# Reshaping a nanobody against an ArsR-type protein

The target is an HTH arsR-type domain-containing protein from Paenibacillaceae.

Target sequence: MKVLYHPERDDIQLSSVLYALSDPIRLSVVAEMRRSGERPCNYFEVPIAKSTLSHHIRTLREAGVITTRIQGTQRFISVREEDLEARFPGLLNSILEAYEKTQSQEQCAESE

Starting nanobody, numbered sequentially rather than by an antibody scheme: QVQLQESGGGLVQAGGSLRLSCAVSGSTDRIYYIDWYRQAPGKQRELVASLRLIRPKEYADSVKGRFTITRDNAKNTVYLQMNSLKPEDTAVYYCHAAAFIPGRGLETENYWGQGTQVTVSS

Folding the sequences together gives this model.
Amino acid sequence: MKVLYHPERDDIQLSSVLYALSDPIRLSVVAEMRRSGERPCNYFEVPIAKSTLSHHIRTLREAGVITTRIQGTQRFISVREEDLEARFPGLLNSILEAYEKTQSQEQCAESE
Amino acid sequence: QVQLQESGGGLVQAGGSLRLSCAVSGSTDRIYYIDWYRQAPGKQRELVASLRLIRPKEYADSVKGRFTITRDNAKNTVYLQMNSLKPEDTAVYYCHAAAFIPGRGLETENYWGQGTQVTVSS
């Protein structure tokens, strides 16, 4: 059985978290997962290639932003909120609040 | 740059089925969502179905239970399966994609196909 790499809480690095969240796809994924909770990786059809999504998920996981729980043949992903808050108090909340404010303004502009 | 090409439209009797295809090519790794829209003569273009990143599929109330949006990963093609067609489904159907612009953060750009005519006769 293949064991997925997850950094321990104390090994989560700020620069790795910031890099993982710098991509608009990865930022959008994290925002959705926090809003809607734990999700199975393979339930949704997505507009990008599955290999591209898998790469984004791996980047988030290895940076310590998300965790993968394996149950049977399914993989469930969720945000490591407690670990990230312990390491970087307020960081994730501030990033995602800024993201959501930008999305509201962006949606209004694009409706034109 | 994203390119979208629709196909599969045509004439069909009420109660029938059609499957529309949207071939997606170009810089596709930044697509945030792909939708189907339709526009009947004299009406505004309306959203029909949406395939979004890591969200449930979305459908207009008028097509729920009858239409299904899917994607073939190998062919990079998005489909709209339209069952139990009604005359009011008559429209030009457009494939639409929103993709993040490289280097522009969360800013997106919209891409449209040319459209494919669907005509449902009574």

All structures, and all judgments of whether a mutation strengthens, weakens or preserves binding, are computed rather than measured.

## The hydrophobic patch and its neighbors

The first candidate combines L53I and L106R. In the starting nanobody, which is the first parent, Leu53 of CDR2 rests against target Ile25, Val29, Pro47 and Ile48. Leu106 of CDR3 lies against target Pro24, Leu27, Tyr99 and Thr102.

Per the model, the pair probably lowers affinity sharply, and no reliable bound structure emerges. Isoleucine branches closer to the backbone than leucine, while arginine brings charge to a largely nonpolar surface. Either could spoil the fit.

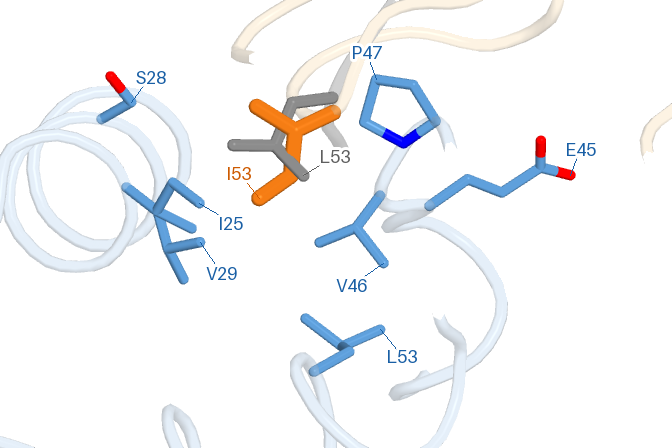
L53I, with the old side chain in gray, the new one in orange, and target residues including Ile25, Val29 and Pro47 in blue. Dashes in these pictures mark polar contacts in a single prediction; the description keeps to bonds found in a majority of the models.

Next come D29L and K57H. Asp29 of CDR1 hydrogen-bonds to target Thr52, and Lys57 of CDR2 forms a salt bridge with target Glu45.

Relative to the parent, this candidate probably binds far worse. The model cannot place it with confidence. A leucine side chain makes no hydrogen bonds and histidine is mostly uncharged at neutral pH, so lost polar interactions are a plausible cause.

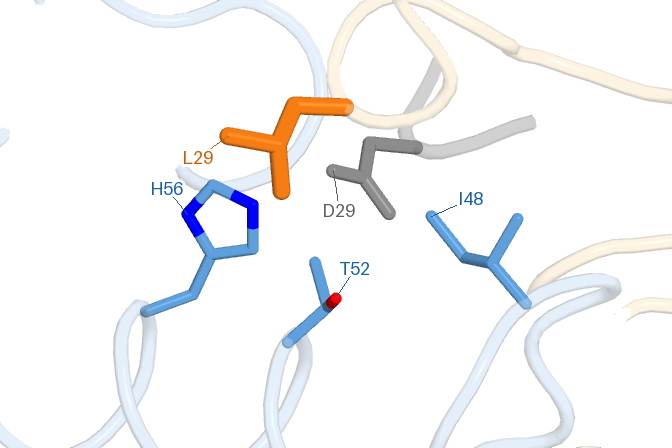
D29L beside target Ile48, Thr52 and His56.

I34V shortens a CDR1 side chain that touches target Pro47. Its partner, P56K, replaces a CDR2 proline that makes no lasting contact.

The variant behaves in the model as a severely compromised binder, with no dependable binding geometry. Removing a methylene group may loosen packing on Pro47, or replacing proline may alter the loop; the two effects cannot be separated.

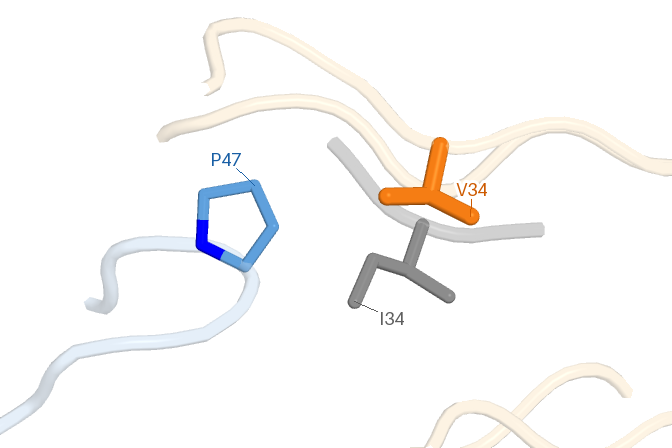
I34V beside target Pro47.

L53F puts an aromatic ring where the binder's leucine meets target Ile25, Val29, Pro47 and Ile48. It comes with T108N in CDR3, where threonine grazes target Glu106.

Against the parent, these mutations are predicted to make a much poorer binder, and its position on the target is uncertain. Because Thr108 is peripheral here, the likelier cause is a ring too bulky for the leucine's space.

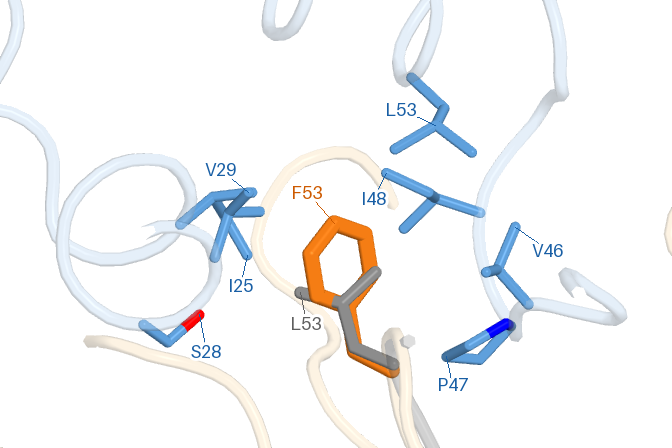
L53F among target Ile25, Val29, Pro47 and Ile48.

The following candidate carries D29A and L51Y. Binder Asp29 supplies the hydrogen bond to target Thr52, while Leu51 of CDR2 lies along the target loop at Glu45, Val46 and Pro47.

The calculation suggests a steep fall in affinity and yields no trustworthy complex. Alanine lacks aspartate's hydrogen-bond acceptors, and tyrosine may crowd the loop.

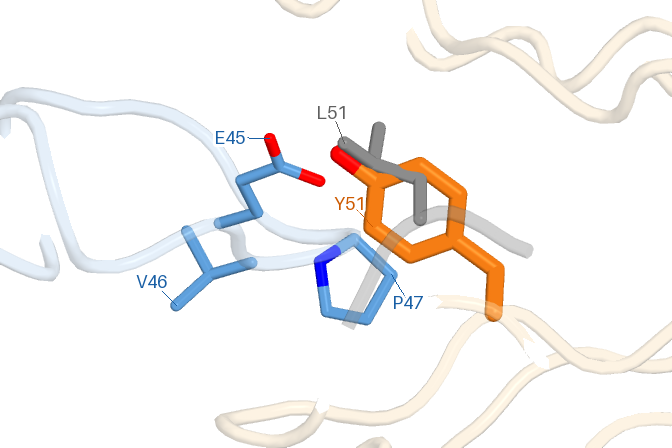
L51Y beside target Glu45, Val46 and Pro47.

L53V shortens the binder leucine that spans target Ile25, Val29, Pro47 and Ile48. E109D shortens a CDR3 residue with no persistent partner.

Compared with the parent, the candidate is expected to bind far worse, and again it cannot be placed reliably. Valine may not reach across the patch. With smaller, larger and differently branched replacements all faring badly, leucine's shape appears to matter, although each came with a second mutation.

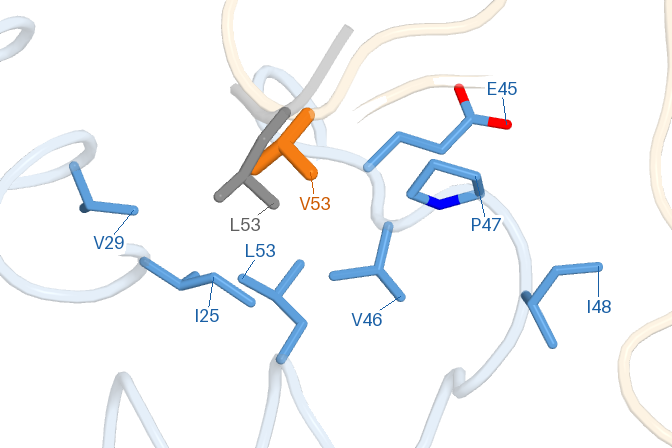
L53V among target Ile25, Val29, Pro47 and Ile48.

## Along the target helix

Y33S and R55K are also made in the starting nanobody. Tyr33 of CDR1 only brushes target Pro47. Arg55 of CDR2 forms a salt bridge with target Glu32 but sits near the like charge of target Arg35.

This variant behaves computationally as an improved binder and becomes the parent. Ser33 still brushes Pro47. Lys55 touches Glu32, without the salt bridge or the close approach to Arg35. The backbone of binder Arg71 gains a hydrogen bond to target Glu45, while binder Leu51 leaves Pro47 and Thr70 leaves Glu45. Reduced charge repulsion may explain the gain, though Ser33 could contribute.

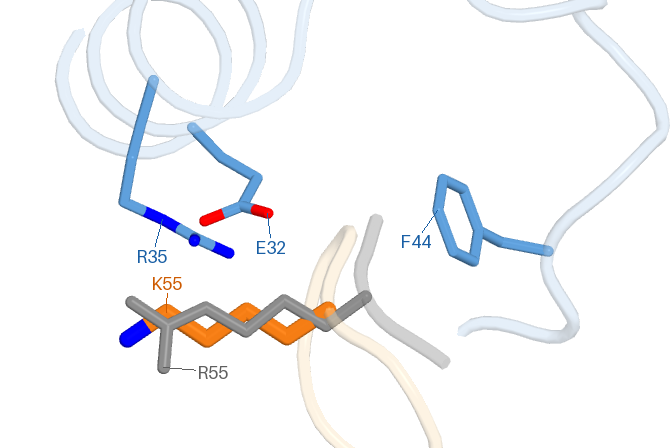
R55K near target Glu32, Arg35 and Phe44.

R30G removes a CDR1 side chain that lightly touches target Pro24 and Ile25. N110T changes a CDR3 residue without a stable target contact.

The pair is predicted to make a better binder than the parent, and both mutations are carried forward. Gly30 just reaches Ile25, and Thr110 finds no partner. The new Arg71 hydrogen bond disappears, as does packing between binder Ile54 and the target's own Leu53. These contacts do not explain the improvement; glycine may let CDR1 adopt a more comfortable conformation.

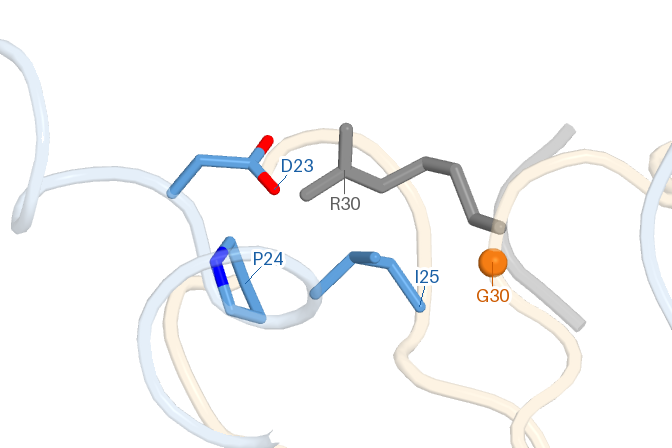
R30G near target Asp23, Pro24 and Ile25.

## CDR2 and the target loop

D29T and L53I are tested together. In this parent, Asp29 still hydrogen-bonds to target Thr52, and Leu53 contacts target Ile25, Val29, Val46, Pro47 and Ile48.

According to the model, affinity probably drops greatly, so the parent is kept. The nanobody shifts on the target, and Thr29 loses Thr52 and merely skims Ile25. Ile53 gains a backbone-to-backbone hydrogen bond with target Glu45 but packs only against Ile25. Binder Leu51 releases the target loop, and binder Ile54 trades Val29 for Tyr43. The new contacts apparently fail to repay those lost.

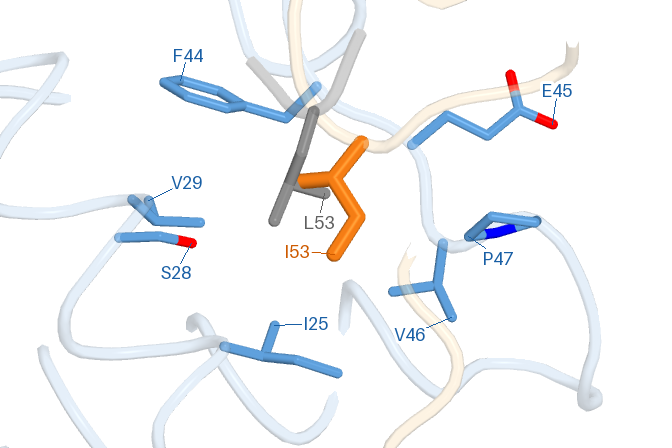
L53I with target Ile25, Val29, Glu45 and Pro47.

R52T alters a CDR2 arginine at the fringe of target Glu45 and Pro47. Beside it, L53F enlarges the leucine lodged between the target's helix and loop.

Relative to the parent, predicted binding is far worse, and no credible bound arrangement is found. Phenylalanine has now fared badly with different partners, which strengthens the inference that its ring does not fit.

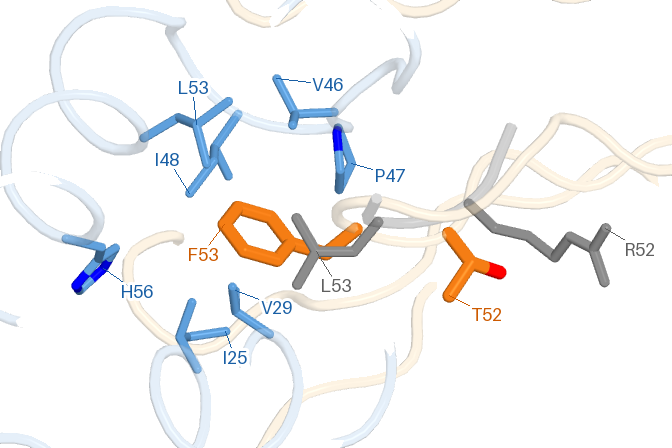
L53F and R52T near target Ile25, Val29, Val46 and Pro47.

The next mutations are P56R and I101S. Binder Pro56 makes only glancing contact with target Arg39, and Ile101 of CDR3 has no regular partner.

In the model, the variant behaves as an improved binder, and it becomes the parent. Arg56 lies along target Asn42, Tyr43, Phe44 and Glu45 and forms a salt bridge with Glu45, while Ser101 stays unengaged. Binder Val24 and Thr28 now meet target Ile48, Asp29 moves its hydrogen bond from target Thr52 to the backbone of Lys50, and binder Leu51 leaves Glu45 and Val46. Arginine offers both a long packing surface and a complementary charge, making it the likelier contributor, though it is not tested alone.

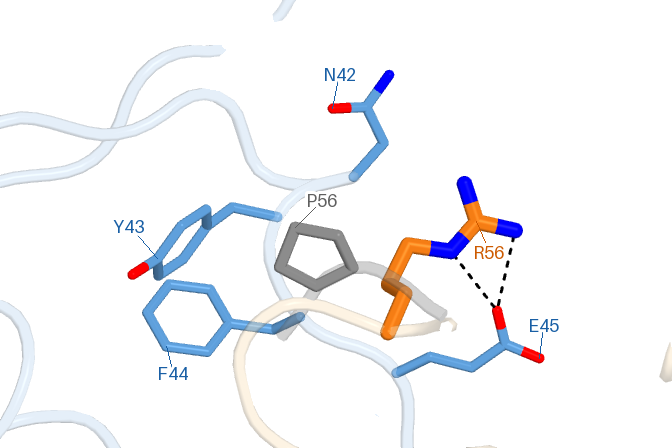
P56R beside target Asn42, Tyr43, Phe44 and Glu45, with the old binder superimposed on the new pose.

Y32T in CDR1 is combined with R52K in CDR2. Tyr32 now only skims target Ile25 and Pro47, as Arg52 does Glu45 and Pro47.

These mutations are predicted to leave binding about unchanged, and they are not adopted. Both new residues keep the same faint contacts, although hydrogen bonds are lost from binder Asp29 to the target's Ser51 backbone and from binder Thr108 to target Glu106. These marginal positions seem to tolerate some variation.

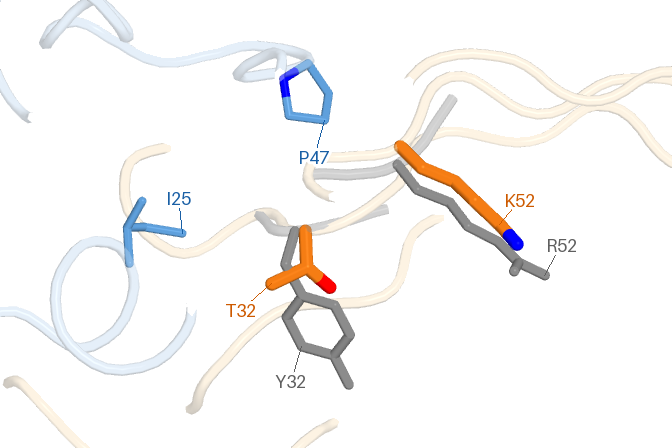
Y32T and R52K near target Ile25 and Pro47.

L53F is now paired with R56G. Binder Leu53 touches target Ile25, Val29 and Val46 and shares a backbone-to-backbone hydrogen bond with Glu45. Arg56 covers the target from Asn42 to Glu45.

The model indicates that the pair probably lowers affinity drastically, and it offers no convincing complex. Glycine removes the side chain that forms the salt bridge, and phenylalanine may again crowd the hydrophobic patch. Either might suffice.

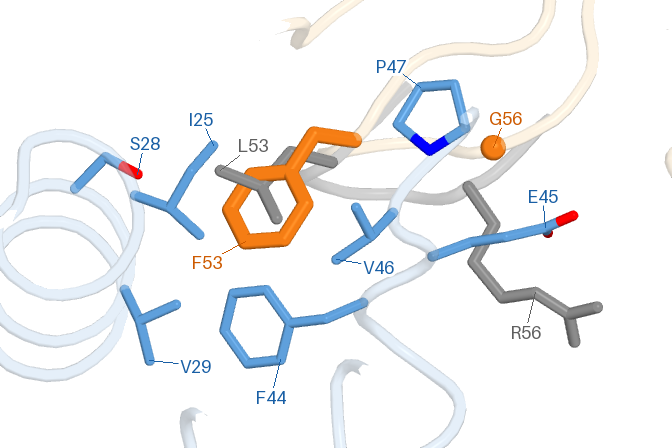
L53F and R56G with target Ile25, Val29, Phe44 and Glu45.

## The target loop and the CDR3 rim

K57T and A98R change positions in CDR2 and CDR3 where the parent makes no sustained contact; Lys57 no longer pairs with target Glu45.

This candidate is expected to bind about as well as the parent, which stays in place. Thr57 remains free, Arg98 just reaches target Glu110, and binder Glu107 settles against target Glu106. Opposite charges that meet so loosely probably contribute little.

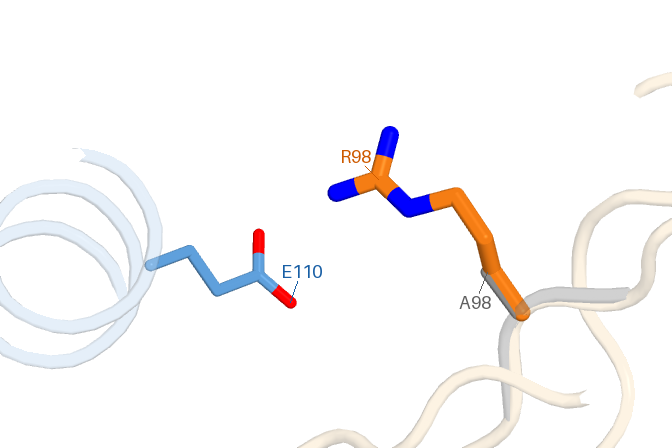
A98R near target Glu110.

Y32A trims the binder tyrosine that grazes target Ile25 and Pro47. R56P restores proline in place of the arginine lying along target Asn42 to Glu45.

The variant behaves in the calculation as a compromised binder and is set aside. Ala32 still grazes Pro47, but Pro56 holds no lasting contact. The earlier arrangement returns: binder Asp29 bonds to Thr52, Leu51 rejoins Glu45 and Val46, and Val24 and Thr28 leave target Ile48. Since Ser101 is still present, this reversal supports Arg56 as the source of the earlier gain, although Y32A may add to the loss.

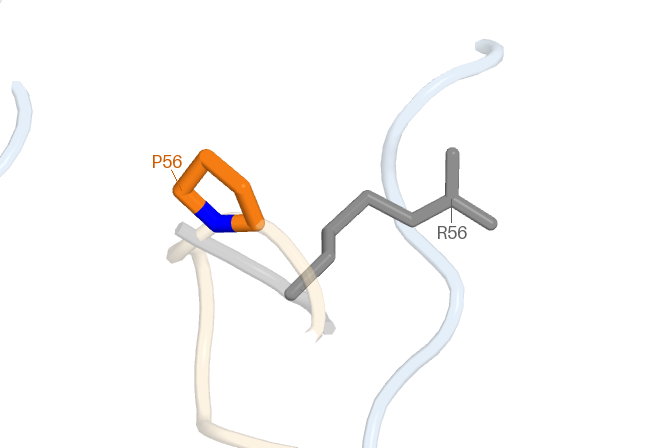
R56P, with the old binder superimposed on the new pose and no target residue near enough to draw.

R56V replaces the same arginine, the partner of target Glu45, with a short nonpolar residue. T110N restores asparagine at a binder position with no steady partner.

Against the parent, the result is predicted to be a far poorer binder. Val56 scarcely reaches target Tyr43. Binder Leu106 gains contact with target Thr102, but binder Asp29, Asn73 and Leu106 lose hydrogen bonds to target Ser51, Ala49 and Gln103, respectively. Simply avoiding proline at position 56 thus seems insufficient, and arginine's reach and charge probably matter. An effect of T110N cannot be excluded.

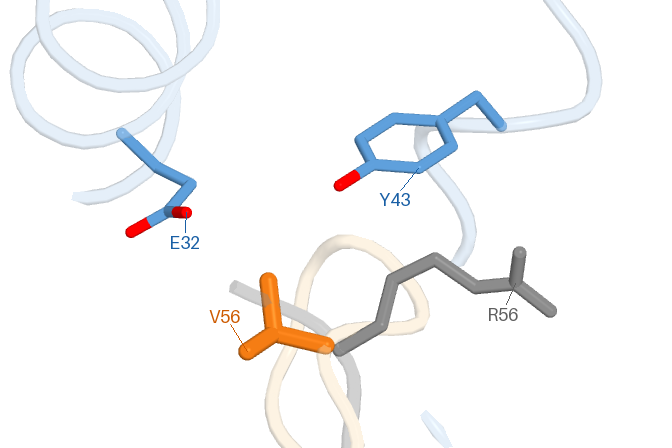
R56V near target Glu32 and Tyr43, with the old binder superimposed on the new pose.

I34Y enlarges the CDR1 residue resting on target Pro47. E107Q neutralizes a CDR3 glutamate that brushes target Glu106.

Per the model, affinity probably falls steeply. No bound structure is reliable, and the parent stands. Tyrosine may be too large where valine was perhaps too small, suggesting a close fit between isoleucine and the proline ring.

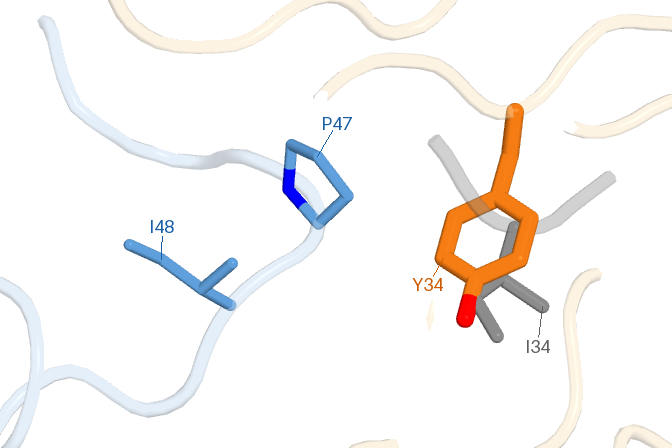
I34Y beside target Pro47 and Ile48.

## What the target wants from a binder

The best design carries R30G, Y33S, R55K, P56R, I101S and N110T. It is predicted to bind far better than the starting nanobody, and its interface is modelled with moderate confidence.

Final sequence: QVQLQESGGGLVQAGGSLRLSCAVSGSTDGIYSIDWYRQAPGKQRELVASLRLIKRKEYADSVKGRFTITRDNAKNTVYLQMNSLKPEDTAVYYCHAAAFSPGRGLETETYWGQGTQVTVSS

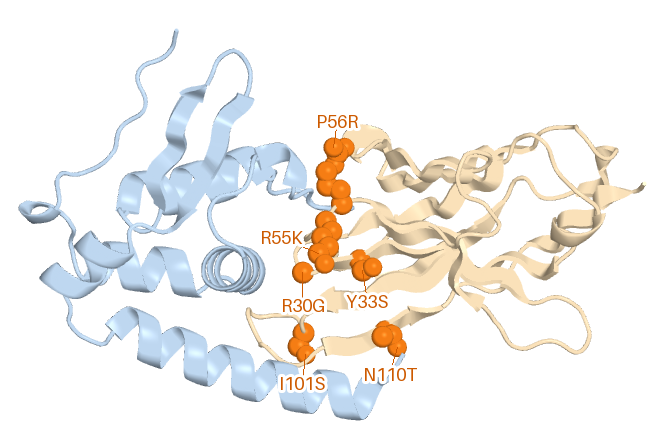
The final complex, with the target in pale blue, the binder in pale orange, and side chains that differ from the start as orange spheres.

The predictions favor closely fitted aliphatic side chains at the center: binder Leu53 against target Ile25, Val29 and Val46, and binder Ile31, Ile34 and Leu51 around target Pro47. CDR3 extends this nonpolar contact, with Phe100 on target Pro24 and Ile25, and Leu106 on Pro24, Leu27 and Tyr99.

Around that center, they favor polar partners for the target loop. Arginine at binder position 56 lies along target Asn42 to Glu45 and shares Glu45 with framework Arg71. Aspartate at position 29 hydrogen-bonds to the target backbone at Lys50 and Ser51. Lysine at 55 and small residues at 30 and 33 accompany predicted gains, while positions 32, 52, 57 and 98 appear more permissive once Arg56 is present.

The predictions disfavor reshaping Leu53 or Ile34, enlarging Leu51, charging position 106, and giving up Asp29 or Arg56. Because every candidate carries paired mutations, these preferences remain inferences, firmest where different replacements at one position point the same way.